# Editing an antibody Fv against tail completion protein gp17

The starting design is an antibody Fv modelled against tail completion protein gp17 from Enterobacterales. Every structure and binding outcome here is computed, and none comes from a measurement.

Target sequence: MLNGQAGQLNNLQIDVYAESIDEARAIRNKARSAIAGLKPTELSETQGYEPDTRLYRATLECQIWQ

Starting design: VH: EVQLVESGGGVVQPGGSLRLSCAASGFTVSNYTMHWVRQAPGKGLEWVSVILIGAGLTYYADSVKGRFSISRDDSKNSLYLQMNSLRTEDTALYYCAKGDDDSRYRRIYIGYGMNVWGQGTTVTVSS VL: QSVLTQPPSASGTPGQRVTISCSGSSSNVLSLLRNWYQQLPGTAPKLLIYSNYNRPSGVPDRFSGSKSGTSASLAISGLQSEDEADYYCAALAGIFQSVFGGGTKLTVL

Folding the sequences together gives this model.
Amino acid sequence: MLNGQAGQLNNLQIDVYAESIDEARAIRNKARSAIAGLKPTELSETQGYEPDTRLYRATLECQIWQ
Amino acid sequence: EVQLVESGGGVVQPGGSLRLSCAASGFTVSNYTMHWVRQAPGKGLEWVSVILIGAGLTYYADSVKGRFSISRDDSKNSLYLQMNSLRTEDTALYYCAKGDDDSRYRRIYIGYGMNVWGQGTTVTVSS
Amino acid sequence: QSVLTQPPSASGTPGQRVTISCSGSSSNVLSLLRNWYQQLPGTAPKLLIYSNYNRPSGVPDRFSGSKSGTSASLAISGLQSEDEADYYCAALAGIFQSVFGGGTKLTVL
């Protein structure tokens, strides 16, 4: 990176919480569609159960050029 | 330490324009979901707009879509709401609000809520 | 009409437990999770409960949230005079888009 204000590659993480894994994944799919115009790369999708909140989490990680 | 301060409200005629500002301190605006929420006199809260990542990811309530534009200026750590074609029903106290957990860089929690609010700036649209 | 339905008012006496409901439908909101905000007279709203049950730091444990299907409730136990405020539920209406309920004015008698 030669210019710190524009042309930076940044990590983005989007977390979706829901009471079922199917709902969490469905909302994550909508989030992925919503950010498609940023041309994200290195997409990674994970999910799990969060005992502290008693919710399922669906996560989308990617890189975007800003 | 984390603070939002709105400004730029005033009295305008229908059809007029106004630009609201929201100065942030204690965090970097571009790393968080930022919102505008308004409250007409004696009425409830109405979500207006959100900006997520860069200038290209913005969303608006149907009531303001096409007339209002949310933006931010990273060099001034500030959020803006450009309001055009103002109507009397736009009369309200306008709050800016921060979403997301402030302990994480560029992390967006879908549905987390708005955990820091400013004091609001008043917009009155009357002829 | 609000996508999230709350009673316009509620009341209780000091020391009592009061509940405020928030109803929505799956066709009108994207997520079943609800947030709650308190707005004291003349002040900005404050996040009170997020994701149905969770209290942000600094919110007393006498405030609690619950839900059943598309309906959620805010409960305030040990009611105090300073709890007299407007209470709003909120939900995700579309991706990145929020919606508020119409609000409930709580009076402490």
């Amino acid at each position: 990176m030669l210019n710190g204000q524009a042309g930076q590659l940044n990590n983005l993480q989007i977390d979706v919480y829901a009471e079922s894994i199917d709902e969490a994944r469905a909302i994550r799919n909508k989030a992925r569609s919503a950010i498609a115009g940023l041309k994200p790369t290195e997409l990674s999708e994970t999910q799990g159960y969060e005992p502290d909140t008693r919710l399922y989490r669906a996560t989308l990680e990617c890189q975007i050029w800003q | 330490e984390v603070q939002l301060v709105e400004s730029g409200g005033g009295v305008v005629q229908p059809g007029g324009s106004l630009r609201l500002s929201c100065a942030a301190s204690g965090f970097t605006v571009s790393n968080y979901t930022m919102h505008w929420v308004r409250q007409a006199p004696g009425k409830g809260l109405e979500w207006v707009s959100v900006i997520l990542i860069g200038a290209g990811l913005t969303y608006y309530a149907d009531s303001v879509k096409g007339r209002f534009s949310i933006s931010r200026d990273d060099s001034k750590n500030s959020l803006y709401l450009q309001m055009n074609s103002l109507r009397t029903e736009d009369t309200a106290l306008y709050y800016c609000a921060k979403g997301d957990d402030d302990s994480r860089y560029r992390r967006i929690y879908i549905g987390y809520g708005m955990n820091v609010w400013g004091q609001g700036t008043t917009v009155t649209v009357s002829s | 009409q609000s996508v999230l339905t709350q009673p316009p008012s509620a009341s209780g006496t000091p020391g009592q437990r009061v509940t405020i409901s928030c109803s929505g439908s799956s066709s009108n909101v994207l997520s079943l999770l609800r947030n709650w905000y308190q707005q004291l007279p003349g002040t900005a709203p404050k996040l009170l409960i997020y994701s149905n049950y969770n209290r942000p730091s600094g919110v007393p444990d006498r405030f609690s949230g619950s839900k059943s299907g598309t309906s959620a409730s805010l409960a305030i136990s040990g009611l105090q005079s300073e709890d007299e405020a407007d209470y709003y539920c909120a939900a995700l209406a579309g991706i990145f888009q929020s919606v508020f309920g119409g609000g409930t004015k709580l009076t402490v008698l």

Numbering runs sequentially along the heavy chain (HC), light chain (LC) and target. CDR-H3 lies along a target strand, where HC Ile108 and Ile110 make backbone hydrogen bonds and together cover target Leu12, Ile14 and Val16. HC Leu57 and LC Leu30, Ile95 and Phe96 rest on the target's helical surface, while LC Asn52, Tyr53 and Lys67 surround target Glu19.

Each variant is built from the best design so far, called the parent sequence, and compared with it.

## 1. What do HC R104K, I108M and I110Y do?

Result: The variant is predicted to bind worse. HC Met108 loses target Leu12, and HC Tyr110 trades target Ile14 for Ile27. Both keep their backbone hydrogen bonds, suggesting a problem of side-chain fit. HC position 104 has no stable contact either way.

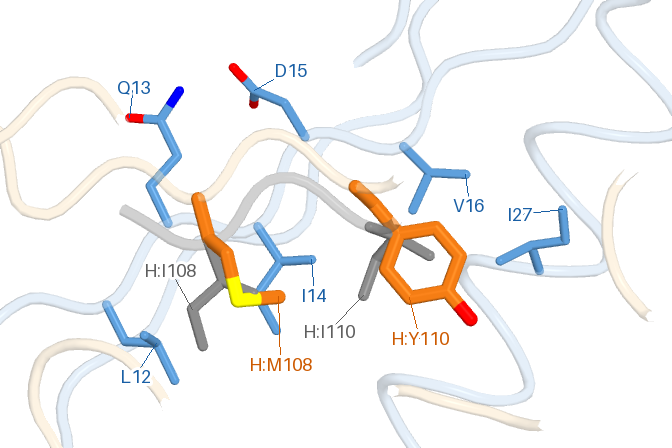
HC I110Y and I108M beside target Leu12 to Val16 and Ile27, with old side chains gray, new ones orange and target residues blue. In every panel, a dashed line is a polar contact in that particular model; only those that persist from model to model count as bonds in the text.

## 2. How do HC G54P, HC L57N and LC L30D fare?

Result: They are predicted to diminish binding. HC Pro54 gains packing against target Asn10 to Leu12, but HC Asn57 loses target Ile35. LC Asp30 forms a salt bridge with target Lys30 while giving up Ile27. The gains may not repay the lost hydrophobic contact.

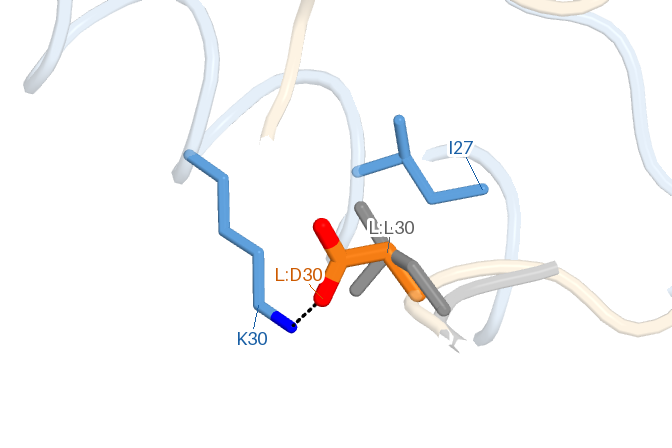
LC L30D beside target Ile27 and Lys30.

## 3. What follows from HC G99H and I110V?

Result: The pair is predicted to boost binding and is carried forward. HC Val110 gives up target Ile14, keeps Val16, and now makes backbone hydrogen bonds with Tyr17 as well as Asp15. A smaller β-branched residue may let the strands pair more closely. HC position 99 has no stable contact before or after, though an indirect contribution is possible.

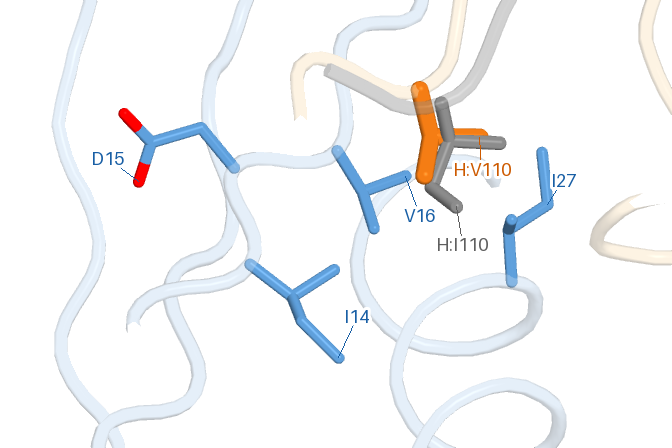
HC I110V with target Ile14, Asp15, Val16 and Ile27.

## 4. What about HC Y59F, HC Y105R and LC I95L?

Result: This combination is predicted to be damaging. Without its hydroxyl, HC Phe59 loses the hydrogen bond to the backbone of target Ala34. LC Leu95, branched differently from isoleucine, keeps target Ala31 but loses Lys30. Neither residue at HC position 105 engages the target consistently.

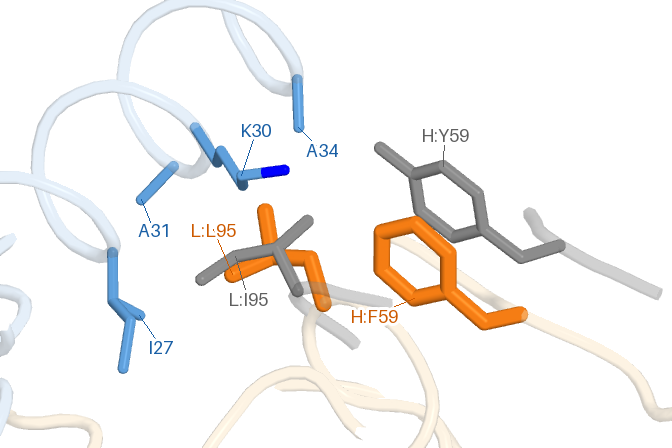
LC I95L and HC Y59F near target Lys30, Ala31 and Ala34.

## 5. What happens with HC G56S and LC S31A?

Result: The variant is predicted to bind worse. HC Ser56 only grazes target Leu38, and LC Ala31, like serine, skims target Glu23 and Ile27. These contacts explain little, although the backbone bond between HC Val110 and target Tyr17 also disappears.

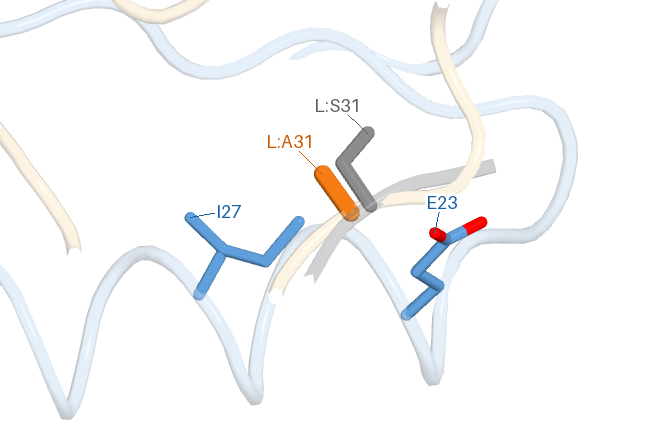
LC S31A beside target Glu23 and Ile27.

## 6. How do HC I108N, HC V110S and LC N52Y affect binding?

Result: They are predicted to diminish it sharply. The variant cannot be placed reliably, so its contacts are unknown. In the parent sequence, HC Ile108 and Val110 cover hydrophobic strand residues, and LC Asn52 hydrogen-bonds to target Glu19. Polar replacements probably suit that strand poorly, and tyrosine may crowd the glutamate.

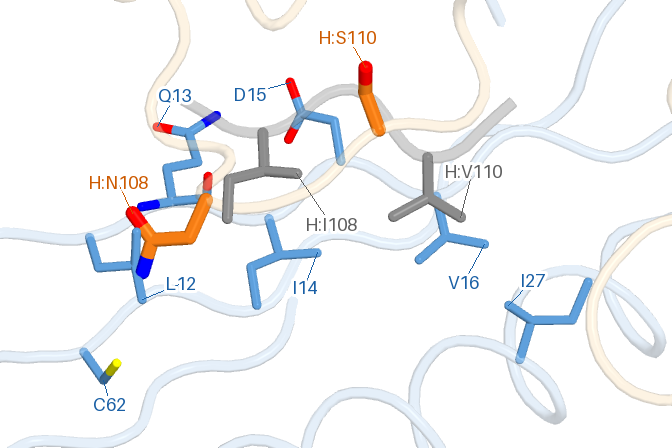
HC I108N and V110S overlaid on the parent sequence's pose, near target Leu12 to Val16.

## 7. What comes of LC L30Q, S51W and I95V?

Result: The edits are predicted to be tolerated, with binding about unchanged, and the parent sequence stays. LC Gln30 exchanges packing on target Ile27 for a hydrogen bond to Lys30. LC Trp51 spreads across target Tyr17, Thr53 and Leu55, while LC Val95 retains isoleucine's contacts. CDR-H3 loses contacts with target Ile14 and Tyr17, perhaps cancelling the gains.

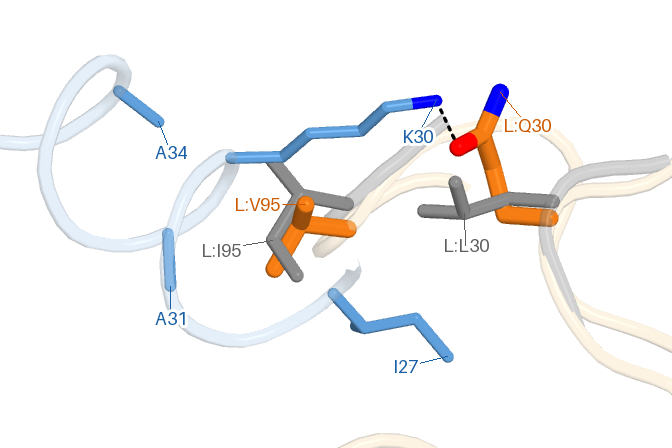
LC I95V and L30Q with target Ile27, Lys30, Ala31 and Ala34.

## 8. What do LC L33M and I95Y do?

Result: They are predicted to be severely damaging. No dependable model of the complex emerges. Previously, LC Leu33 rests against target Tyr17, and LC Ile95 against target Lys30 and Ala31. Tyrosine may be too bulky for the helical site, but methionine could share the blame.

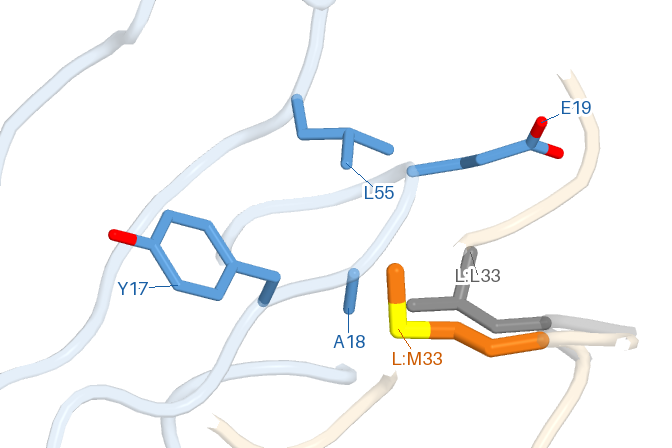
LC L33M overlaid on the parent sequence's pose, near target Tyr17, Ala18, Glu19 and Leu55.

## 9. How do HC Y59S and Y109I fare?

Result: This variant is predicted to bind worse. HC Ser59 loses the hydrogen bond to target Ala34, presumably because its hydroxyl cannot reach. HC Ile109 keeps target Tyr17 but leaves Asp15, and HC Leu57 slips off target Ile35.

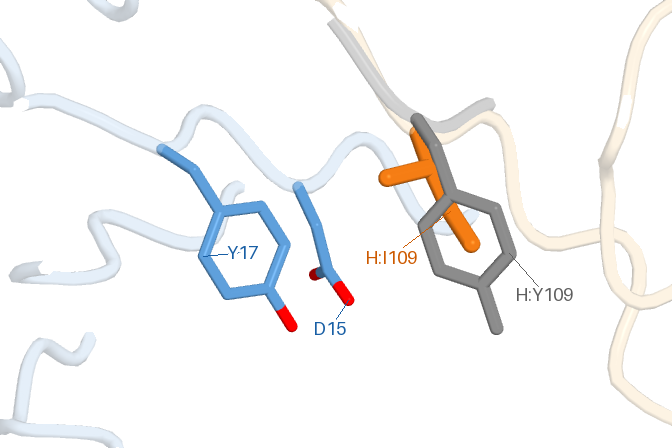
HC Y109I beside target Asp15 and Tyr17.

## 10. What about HC G54P, LC S31R and LC N54D?

Result: Together they are predicted to diminish binding greatly. HC Pro54 gains target Leu12, LC Arg31 loses serine's faint helix contacts, and LC Asp54 brushes target Leu55 instead of Thr53. Losses elsewhere may matter more: HC Val110 and Tyr112 release target Tyr17, and HC Leu57 releases target Ile35.

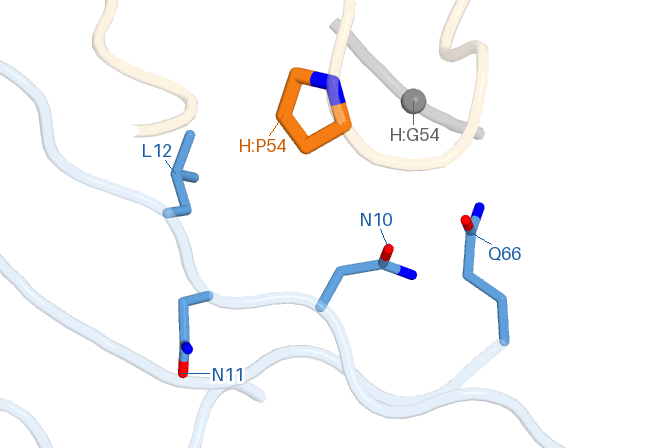
HC G54P near target Asn10, Asn11, Leu12 and Gln66.

## 11. What follows from HC L52S, R107K and I108T?

Result: The set is predicted to be damaging. Though still positive, HC Lys107 lacks arginine's salt bridge to target Asp15. The smaller, more polar HC Thr108 keeps its backbone bonds but loses target Leu12. HC position 52 makes no lasting contact in either form.

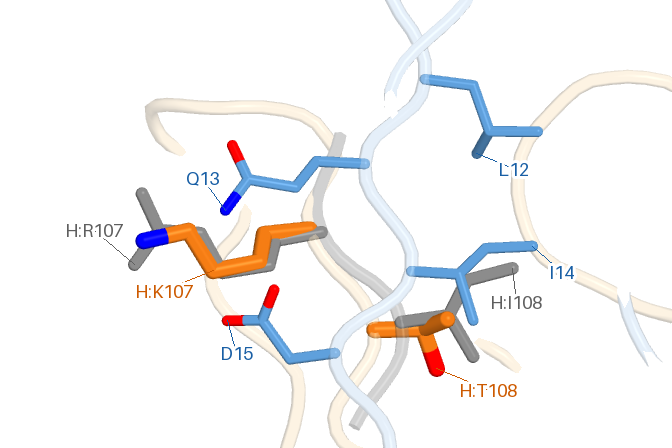
HC I108T and R107K along target Leu12 to Asp15.

## 12. What happens with HC G56N, Y105G and Y109R?

Result: The variant is predicted to bind better and becomes the parent sequence. HC Arg109 keeps target Tyr17 but stops packing against Asp15, HC Asn56 grazes target Gln66, and HC position 105 remains unengaged. HC Arg106 loses its backbone bond to target Gln13, and HC Ile108 loses target Leu12. Arginine's charge may suit the nearby aspartate, but the contacts do not explain the gain.

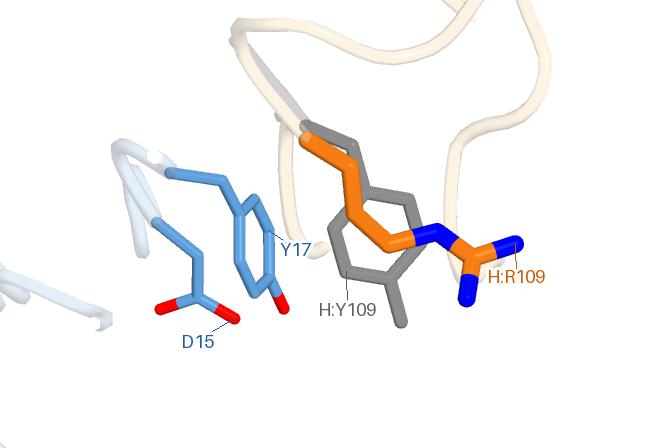
HC Y109R beside target Asp15 and Tyr17.

## 13. How do HC Y59K, HC R109F and LC L30E affect binding?

Result: They are predicted to diminish it steeply. HC Phe109 regains target Asp15, and other strand contacts return. However, LC Glu30 trades target Ile27 for a salt bridge to Lys30, HC Lys59 loses a light contact with target Ala34, and HC Leu57 leaves target Ile35 and Leu38. Losses along the helical surface plausibly dominate.

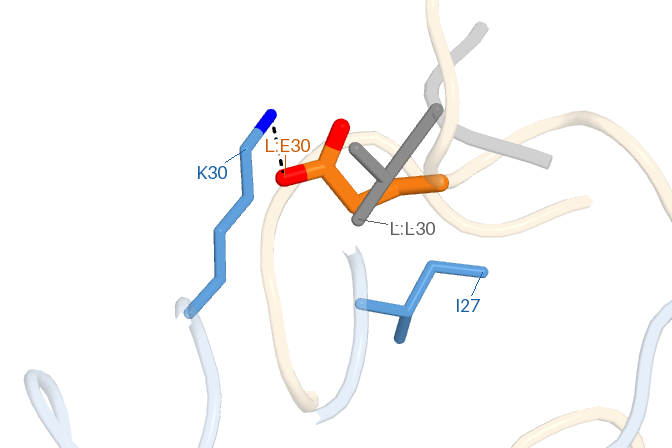
LC L30E beside target Ile27 and Lys30.

## 14. What comes of LC Y53F and F96I?

Result: The pair is predicted to be damaging. Lacking a hydroxyl, LC Phe53 loses the hydrogen bond to target Glu19 and lies against Thr53 and Arg54. LC Lys67 also loses its salt bridge to that glutamate. LC Ile96 does not maintain phenylalanine's contact with target Ile14.

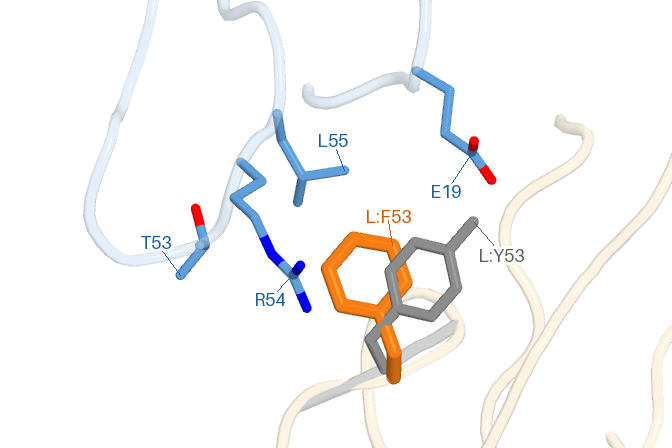
LC Y53F with target Glu19, Thr53, Arg54 and Leu55.

## 15. What do HC I53Q, HC R104E and LC I95V do?

Result: They are predicted to be advantageous and are carried forward. LC Val95 adds target Ile27 to Lys30 and Ala31, HC Tyr59 regains its bond to target Ala34, and LC Phe96 reaches target Ile35. HC position 53 still skims target Leu12, and HC position 104 stays unengaged. Valine may seat the helix better, but it also appears in the neutral variant 7, so it cannot take sole credit.

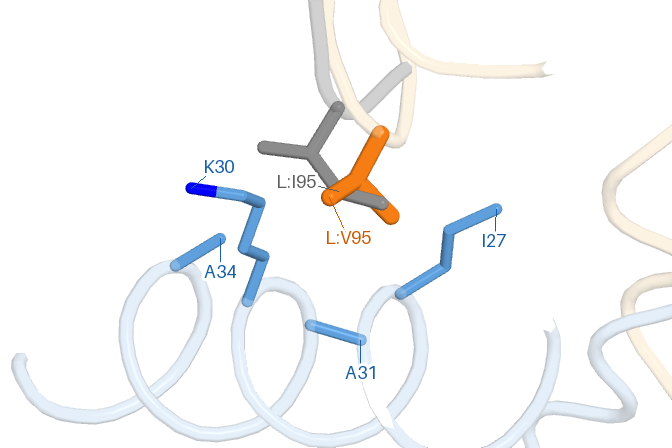
LC I95V with target Ile27, Lys30, Ala31 and Ala34.

## Which design comes out best?

Variant 15 does, and it is predicted to bind far better than the start. It carries HC I53Q, G56N, G99H, R104E, Y105G, Y109R and I110V, plus LC I95V.

Final design: VH: EVQLVESGGGVVQPGGSLRLSCAASGFTVSNYTMHWVRQAPGKGLEWVSVILQGANLTYYADSVKGRFSISRDDSKNSLYLQMNSLRTEDTALYYCAKHDDDSEGRRIRVGYGMNVWGQGTTVTVSS VL: QSVLTQPPSASGTPGQRVTISCSGSSSNVLSLLRNWYQQLPGTAPKLLIYSNYNRPSGVPDRFSGSKSGTSASLAISGLQSEDEADYYCAALAGVFQSVFGGGTKLTVL

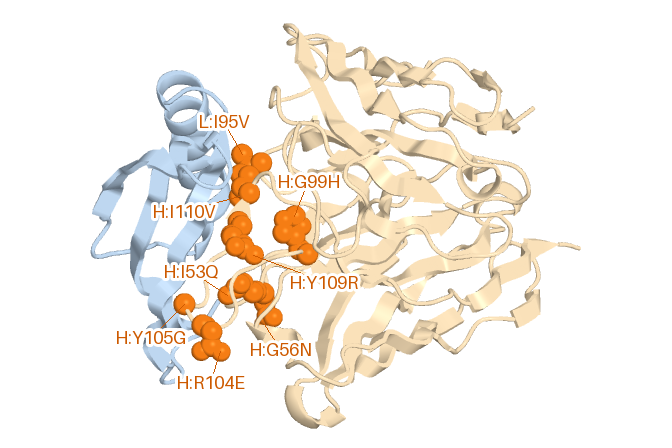
The final complex, with the target pale blue, the binder pale orange and side chains that differ from the start as orange spheres.

## What does this target want from a binder?

Because the edits come in groups, preferences at single positions are inferences. Along the target's strand, the predictions favor backbone pairing through hydrophobic, β-branched HC Ile108 and Val110. Beside them, HC Arg107 forms a salt bridge with target Asp15, and HC Arg109 and Tyr112 lie against target Tyr17.

On the helical surface, they favor nonpolar side chains at HC Leu57 and LC Leu30, a compact LC Val95, an aromatic LC Phe96, and the hydroxyl of HC Tyr59. Around target Glu19, they favor the hydrogen-bond donors LC Asn52 and Tyr53 and the positive LC Lys67.

The predictions weigh against polar residues at HC 108 and 110, tyrosine at HC 110 or LC 95, acidic residues at LC 30, proline at HC 54, and replacing HC Tyr59. A new contact tends not to help when it costs established ones.